# Shaping a nanobody against an ABM domain-containing protein

How can a binder grip a surface on which greasy and polar groups lie side by side? The target, an ABM domain-containing protein from Alphaproteobacteria, offers a mostly helical site where the nonpolar A34, V35, P40 and L81 mingle with R37, T38, R83 and Q84. Covering the nonpolar groups pays only if the polar ones buried alongside them find partners.

Target sequence: MSQTMTSPVFRIDSFAVPAAAMADFQAQVSQTLAVLRTQPGFVRDQAFERISGPGRFNIVTMVEWQDEASQAPAIAAVQALHRQLGINSTTHSQLGIEDSKANYVPLTLNPAA

Starting nanobody (VHH): QVQLVETGGGLVQPGGSLKLSCAASGSVSNIEAMGWYRQAPGKQRELVATMFNSGLIISEDSVKGRFTISRDNAKNTVYLQMNSLKPEDTAVYYCNALLYGRGWRNYWGQGTQVTVSS

Here is the predicted structure of the unmutated complex.
């Protein structure tokens, strides 16, 4: 497409991580982020820990991608990491970790009138 | 700034071998990982193999057992030994270096063509 507009995409994951699983979770997420940082289209990442507020999610991660198409190769690279580490689709649930994962695009909000 | 210089691409018959080399120069003290990616026509650039400073190696399933990544940290050089090459391996191969300084930054070589054809 001669007018391909790149629109940044934000992958935002929220996790409810039990205290007993926190060290393992952080090690796994650190390795996943390290792989993502090498991927074409990676822009930046940040992780947050809850310090107050009622909700069950205590960890949030954000990864910014140049566009949505950049995610497929990145997913494949993370799958390669997980297989090498012996991590499968049930590893988090076996540690008692719940998650909520979604992709977002910037939302333009009008100034207050 | 980091510059990456790739060598070793070419034309080879199925079952043959090639060794790619990529030397990094410039501000190399912040390199956290070096690796190889490839891009076939009409496809996205995808991971082949990456080696992190920790010693972790990640590689694509289709190249495991056939491709070996190695790194000479003193020379800031990464190698890709490619054996048992298949036509499906035909692509432009790009060297990558991941640095941490004022944020995470990826540096890419210009690519070297690998063509596997009888």
């Amino acid at each position: 497409m001669s007018q391909t507009m790149t629109s940044p995409v934000f992958r935002i994951d929220s996790f409810a991580v039990p205290a007993a699983a926190m060290a393992d979770f952080q090690a796994q997420v650190s390795q996943t982020l390290a792989v993502l940082r090498t991927q074409p289209g990676f822009v930046r990442d940040q992780a947050f820990e809850r310090i107050s507020g009622p909700g069950r999610f205590n960890i949030v991660t954000m990864v910014e991608w140049q566009d949505e198409a950049s995610q497929a190769p990145a997913i494949a690279a993370v799958q390669a990491l997980h297989r090498q580490l012996g991590i499968n689709s049930t590893t988090h649930s076996q540690l008692g970790i719940e998650d909520s994962k979604a992709n977002y695009v910037p939302l333009t909000l009008n100034p207050a009138a | 700034q980091v510059q990456l210089v790739e060598t070793g691409g070419g034309l080879v018959q199925p079952g043959g071998s090639l060794k790619l080399s990529c030397a990094a120069s410039g501000s190399v003290s912040n390199i956290e990982a070096m690796g190889w990616y490839r891009q076939a026509p009409g496809k996205q650039r995808e991971l082949v193999a990456t080696m992190f400073n920790s010693g972790l190696i990640i590689s694509e399933d289709s190249v495991k057992g056939r491709f070996t990544i190695s790194r000479d940290n003193a020379k800031n050089t990464v190698y890709l030994q490619m054996n048992s090459l298949k036509p499906e391996d035909t692509a432009v191969y790009y060297c990558n270096a991941l640095l941490y300084g004022r944020g995470w930054r990826n540096y890419w070589g210009q690519g070297t063509q690998v063509t596997v054809s009888s």

Every structure and binding effect here is computed, and none is measured. Residues are numbered sequentially along each chain, without an antibody numbering scheme.

At the start, the binder's CDR2 lies against target residues A34, V35, T38, L81 and Q84, while CDR3 meets R37, T38 and F42. Framework residues extend the contact to the target's P40, P73 and R83, among others. Each step makes its replacements in the working design, the best so far, and is judged against it.

## Step 1

Q: I57F + N96G would impair recognition of the target. True?

A: Not true; predicted recognition improves greatly. Binder position 57, in CDR2, hydrogen-bonds to target Q84 through its backbone, so phenylalanine keeps the bond that isoleucine makes. In CDR3, N96 only grazes target T38, and glycine makes no lasting contact. These contacts do not explain the gain. Glycine may ease crowding or let the loop settle differently, but neither replacement is tested alone. Both enter the working design.

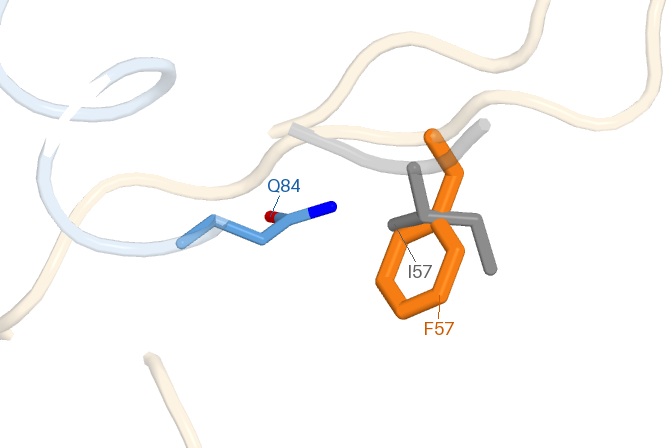
I57F beside target Q84, with the old side chain in gray, the new one in orange and target residues in blue. Only one of the repeated predictions is pictured each time, with dashes for its possible hydrogen bonds; the discussion ignores those that don't recur across predictions.

## Step 2

Q: What is the effect of F52L + L56N on binding?

A: Negative, and strongly so in the prediction. In CDR2, F52 rests on target A34, V35 and T38, whereas the smaller leucine only brushes A34 and T38. Binder L56 packs against target L81, but polar asparagine merely skims the area. Binder T50 picks up target T38, while the framework loses a hydrogen bond to T38 and packing on P73 and A77. Poorer nonpolar coverage probably loosens the fit, and the pair is dropped.

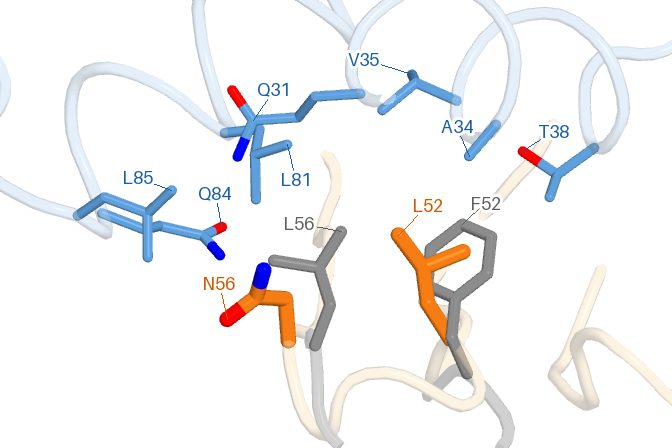
F52L + L56N near target A34, V35, T38 and L81.

## Step 3

Q: True or false: L56M + N106D would boost affinity for the target.

A: False; predicted affinity falls steeply, so the working design stands. Binder L56 covers target L81, and N106 in CDR3 hydrogen-bonds to the backbone of target R37 while packing on T38. The variant has no reliable modelled placement, so its contacts are unknown. Aspartate is nearly the shape of asparagine but lacks its hydrogen-donating amide, which may matter next to a backbone.

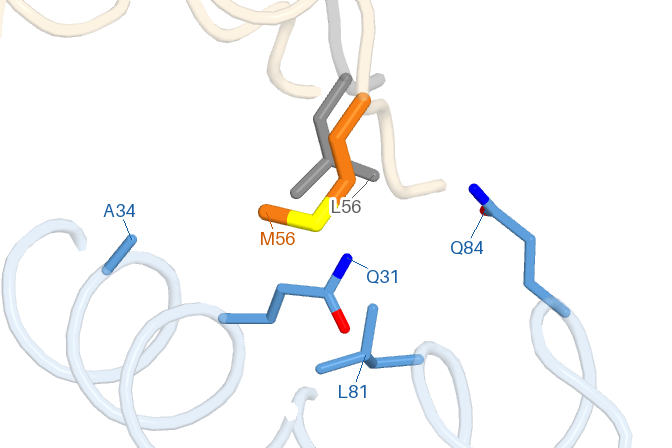
L56M near target Q31, A34, L81 and Q84.

## Step 4

Q: If the working design acquires I58L + N106Y, which way would binding move?

A: Far downward, by prediction. In CDR2, leucine 58 retains isoleucine's contacts with target V35 and L81 and adds A80. Tyrosine 106 still touches target T38 but gives up the bond to the R37 backbone. Binder L56 gains target Q31, while binder L47 leaves target A77. The missing hydrogen bond is a plausible cause, with the new packing failing to compensate. Neither replacement is kept.

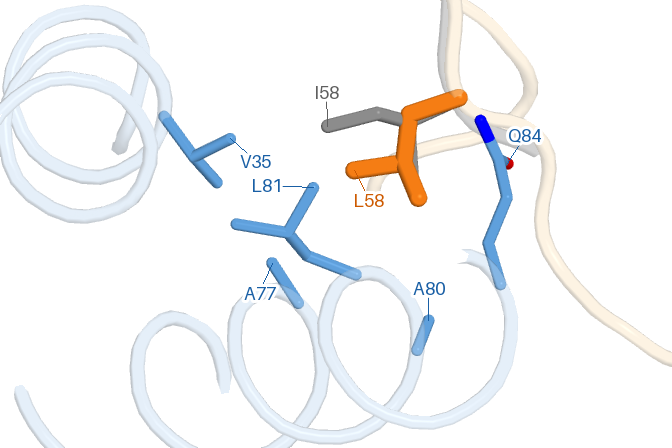
I58L among target V35, A77, A80, L81 and Q84.

## Step 5

Q: G103E + N106S would impair recognition of the target. True?

A: True; modelled recognition suffers badly, and the pair is set aside. CDR3 position 103 has no stable target contact as glycine or glutamate. Serine 106 only grazes target R37, losing asparagine's hydrogen bond and its packing on T38. Serine is probably too short for the job, though removing a glycine could also strain the loop.

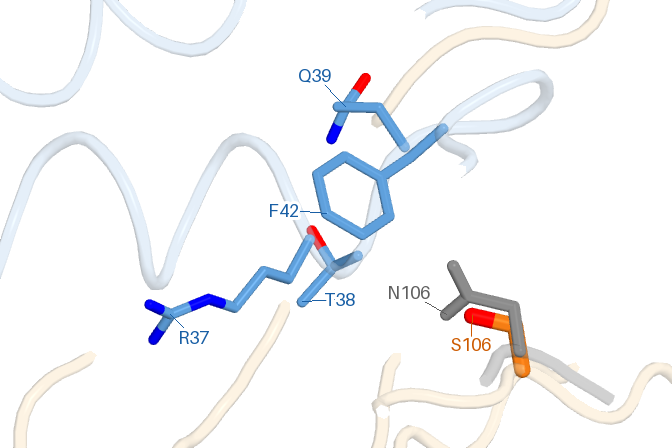
N106S beside target R37, T38, Q39 and F42.

## Step 6

Q: What does A33T + L56M do to binding?

A: Negative: a clear predicted decline, though not a drastic one. CDR1 position 33 just brushes target T38 as either alanine or threonine. Flexible methionine 56 fails to hold leucine's contact with target L81. As in step 2, binder T50 gains target T38 while framework contacts with T38, P73 and A77 are lost. Both steps replace L56, hinting that it helps seat this design, and it stays, along with A33.

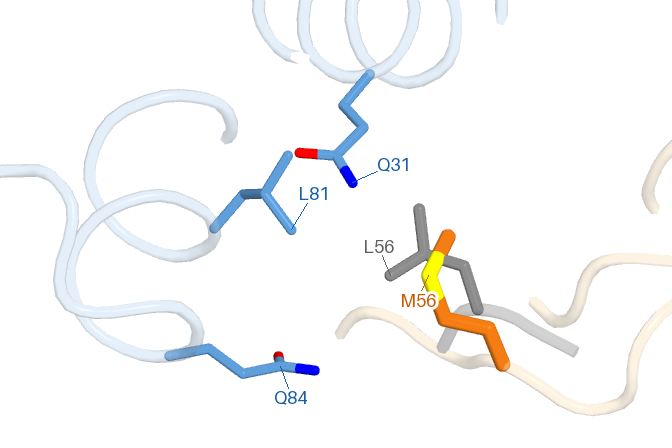
L56M near target Q31, L81 and Q84.

## Step 7

Q: True or false: F57H + L98Y would raise affinity.

A: False; computed affinity drops sharply. Binder F57 bonds to target Q84 through its backbone, and L98 in CDR3 lies on target R37 and T38. No dependable arrangement emerges for the variant. Histidine could in principle keep a backbone bond, so suspicion leans toward the bulky tyrosine, which may not fit where leucine does. The working design is unchanged.

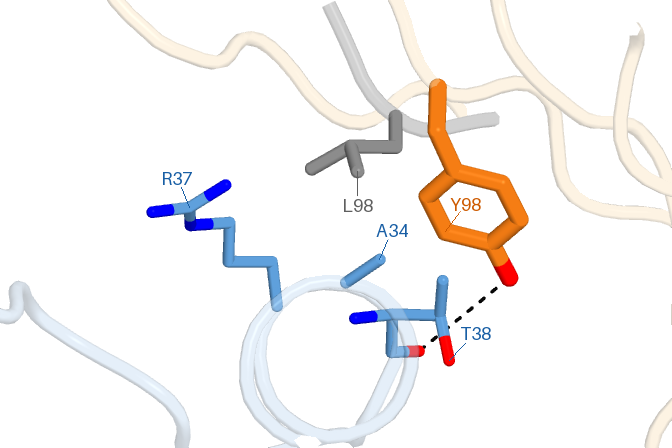
L98Y beside target A34, R37 and T38.

## Step 8

Q: Suppose the working design takes on I58D + N106S. Where would binding go?

A: A long way down, the prediction says, and the variant cannot be placed with confidence. Binder I58 sits on target V35 and L81, where a charged aspartate would probably shed water without finding a partner. Serine also removes the amide with which binder N106 reaches the target's R37 backbone. Either could be costly, and both are discarded.

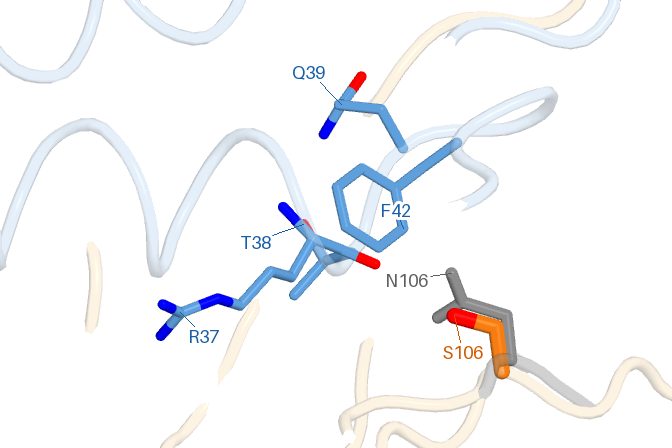
N106S near target R37, T38, Q39 and F42, with the variant laid onto the earlier design's pose.

## Step 9

Q: F57I + I58V would impair recognition of the target. True?

A: Not true; predicted recognition clearly improves. Binder position 57 returns to isoleucine and keeps its backbone bond to target Q84. Valine 58, one carbon smaller than isoleucine, trades target V35 for A80 while staying on L81, and framework E46 gains contact with target P73. A compact nonpolar side chain may let the binder settle better along this helix, though the two effects cannot be separated. Both replacements join N96G in the working design.

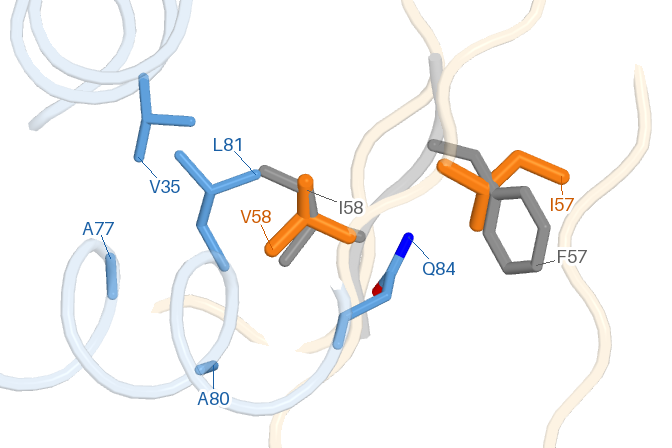
F57I + I58V near target V35, A77, A80, L81 and Q84.

## Step 10

Q: What is the effect of S59D + L98P on binding?

A: Negative, by a wide predicted margin, with no trustworthy model of the complex. Binder S59 in CDR2 lies at the fringe of target A80 and Q84, where aspartate would bring a charge. Proline 98 removes the leucine that covers target R37 and T38, and its rigid ring may distort CDR3. The pair is not adopted.

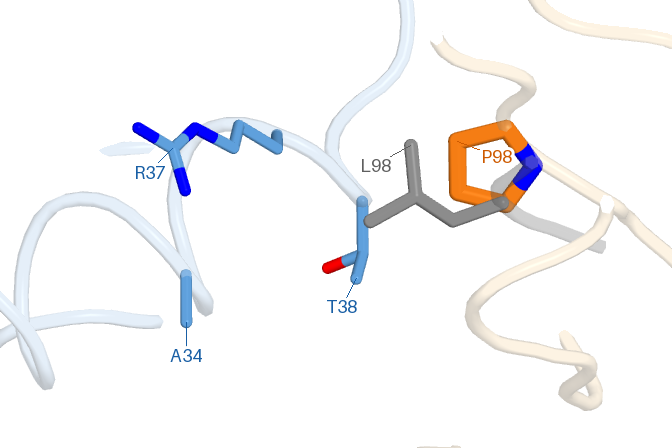
L98P beside target A34, R37 and T38.

## Step 11

Q: True or false: F52H + W104R would strengthen binding.

A: False; binding is expected to weaken greatly, and the variant's position on the target is uncertain. Histidine puts a smaller, polar ring where binder F52 covers target A34, V35 and T38. In CDR3, W104 packs on target R37, and arginine there would set one positive charge near another. Both changes look chemically unsuitable, and the original residues remain.

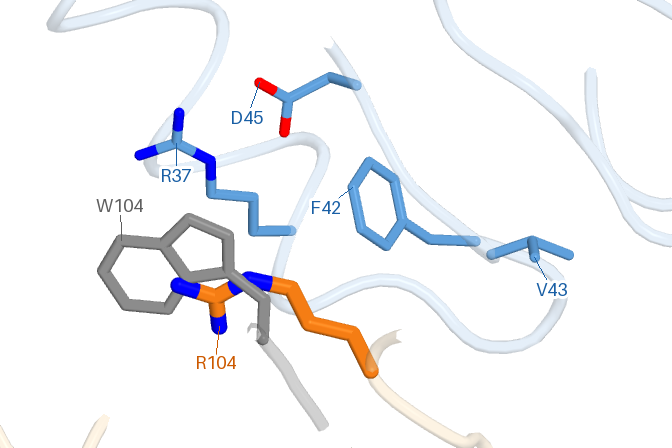
W104R near target R37, F42, V43 and D45.

## Step 12

Q: Were the working design given G96N + N106S, which direction would binding take?

A: Sharply downward in the model. Asparagine restored at binder position 96 again grazes target T38. Serine 106 only skims target R37 and T38, without the backbone hydrogen bond, and binder E46 loses target P73. Since N106S also features in the losses of steps 5 and 8, this result cannot establish the worth of G96 alone. The working design keeps G96 and N106.

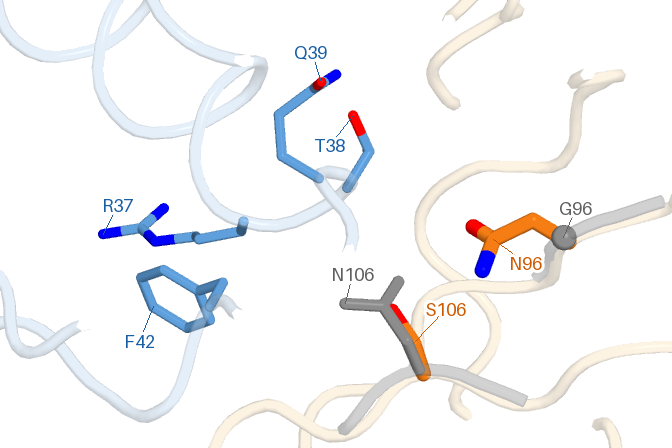
G96N + N106S near target R37, T38, Q39 and F42.

## Step 13

Q: F52A + L98P would impair recognition of the target. True?

A: True; the predicted damage is severe, and no convincing complex results. Alanine leaves only a methyl group where binder F52 spans target A34, V35 and T38, while proline displaces binder L98 from its place at R37 and T38. Together they probably strip nonpolar cover from around target T38. Neither is carried forward.

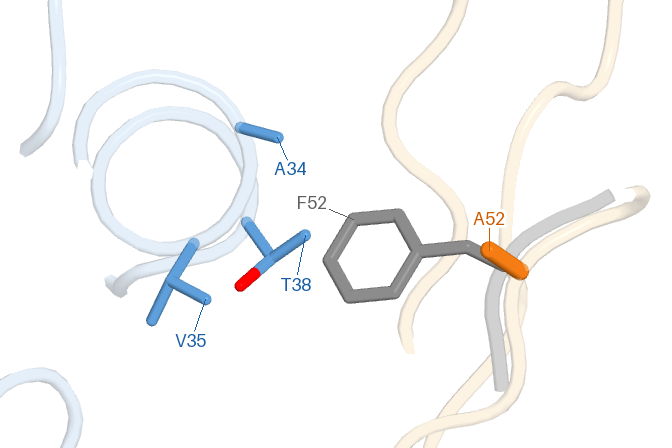
F52A near target A34, V35 and T38, with the variant laid onto the earlier design's pose.

## Step 14

Q: How does S59D + L98I affect binding?

A: Negative, with a large computed loss. Aspartate 59, like serine, just brushes target A80 and Q84, and isoleucine 98, like leucine, packs on target R37 and T38. Binder N106 does lose its packing on T38, but so small a change hardly explains the result. Isoleucine's branching near the backbone may nudge CDR3, or the new charge may be unwelcome. The pair is rejected.

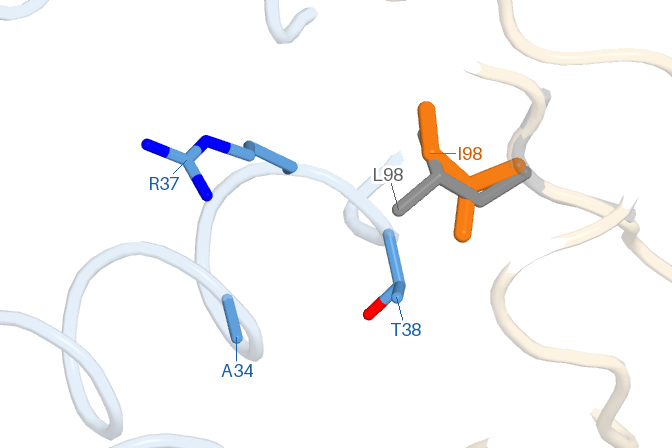
L98I beside target A34, R37 and T38.

## Step 15

Q: True or false: F52W + N106S would increase affinity.

A: False; modelled affinity is much lower, and the binder finds no well-defined position. Tryptophan may be too large for the place binder F52 occupies on target A34, V35 and T38. However, serine again replaces the binder asparagine that bonds to target R37, so this says little about tryptophan itself. The working design stays as it is.

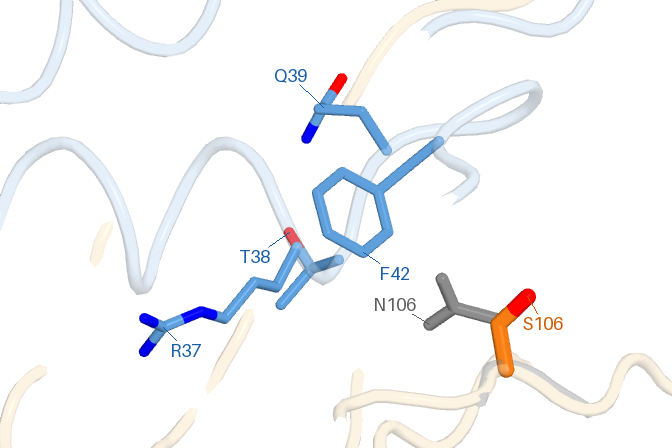
N106S near target R37, T38, Q39 and F42, with the variant laid onto the earlier design's pose.

## Step 16

Q: Imagine the working design with S59G + N106P. Which way would binding shift?

A: Steeply downward, as predicted, with the new contacts unresolved. Glycine removes binder S59's light touch on target A80 and Q84 and may loosen CDR2. Proline 106 has no hydrogen-bond donor for the target's R37 backbone and constrains CDR3, making it the likelier cause. Both are left behind.

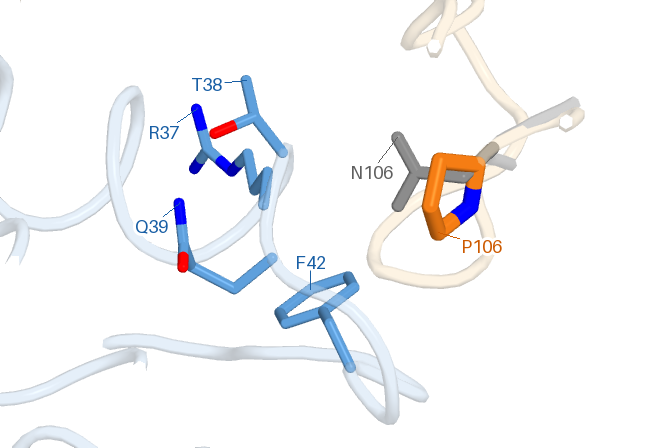
N106P near target R37, T38, Q39 and F42, with the variant laid onto the earlier design's pose.

## Step 17

Q: F52T + W104F would impair recognition of the target. True?

A: True; predicted recognition deteriorates greatly, and no placement is reliable. Threonine is probably too small and polar to replace binder F52 over target A34, V35 and T38. Phenylalanine 104 stays aromatic but offers target R37 less surface than tryptophan does. Their shares of the loss are unknown, and neither is retained.

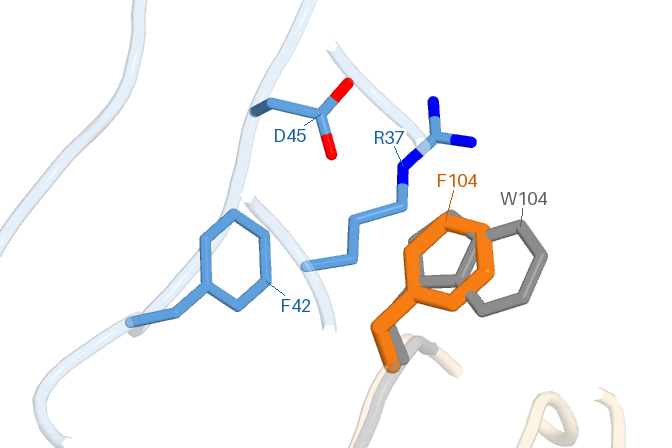
W104F near target R37, F42 and D45, with the variant laid onto the earlier design's pose.

## The final design

The best design overall comes from step 9. Its interface is modelled with confidence, and its predicted binding is far better than the starting nanobody's. It differs from the start only by I58V + N96G, so the phenylalanine tried at position 57 is not needed for the gain.

Final sequence: QVQLVETGGGLVQPGGSLKLSCAASGSVSNIEAMGWYRQAPGKQRELVATMFNSGLIVSEDSVKGRFTISRDNAKNTVYLQMNSLKPEDTAVYYCGALLYGRGWRNYWGQGTQVTVSS

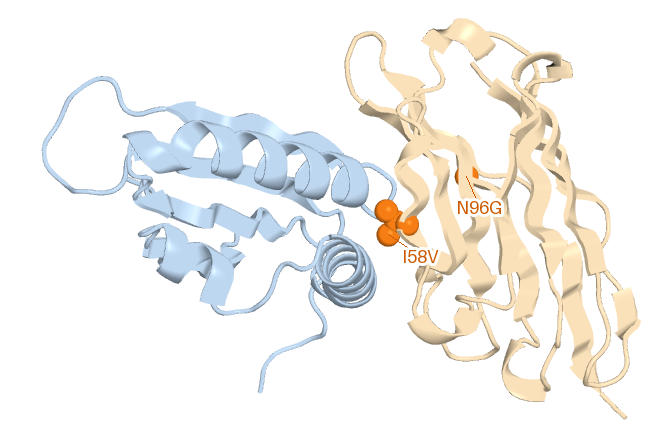
The whole final complex, with the target in pale blue, the binder in pale orange and side chains that differ from the start as orange spheres.

## What the target wants

The predictions favor close coverage of target A34, V35, R37 and T38. On the binder, that means a phenylalanine ring at 52, leucine at 98, a broad tryptophan at 104, and asparagine at 106 to hydrogen-bond to the R37 backbone. Every variant altering one of these is predicted to bind much worse, although each carries a second replacement.

Against target A80 and L81, the models favor a compact nonpolar residue at binder position 58, together with glycine at 96 in CDR3. Position 57 reaches target Q84 through its backbone and accepts isoleucine or phenylalanine.

The framework also carries the modelled interface, though no step varies these residues. Binder Y37 hydrogen-bonds to target T38 and Q44 to the backbone of target A69. Binder R45 and W108 pack on target P40, E46 on P73 and L47 on A77, while binder D61 forms a salt bridge with target R83.

The predictions argue against shrinking F52 or making it polar, swapping out L56 or the N106 amide, putting aspartate at 58 or 59, facing target R37 with arginine, and placing proline at 98 or 106.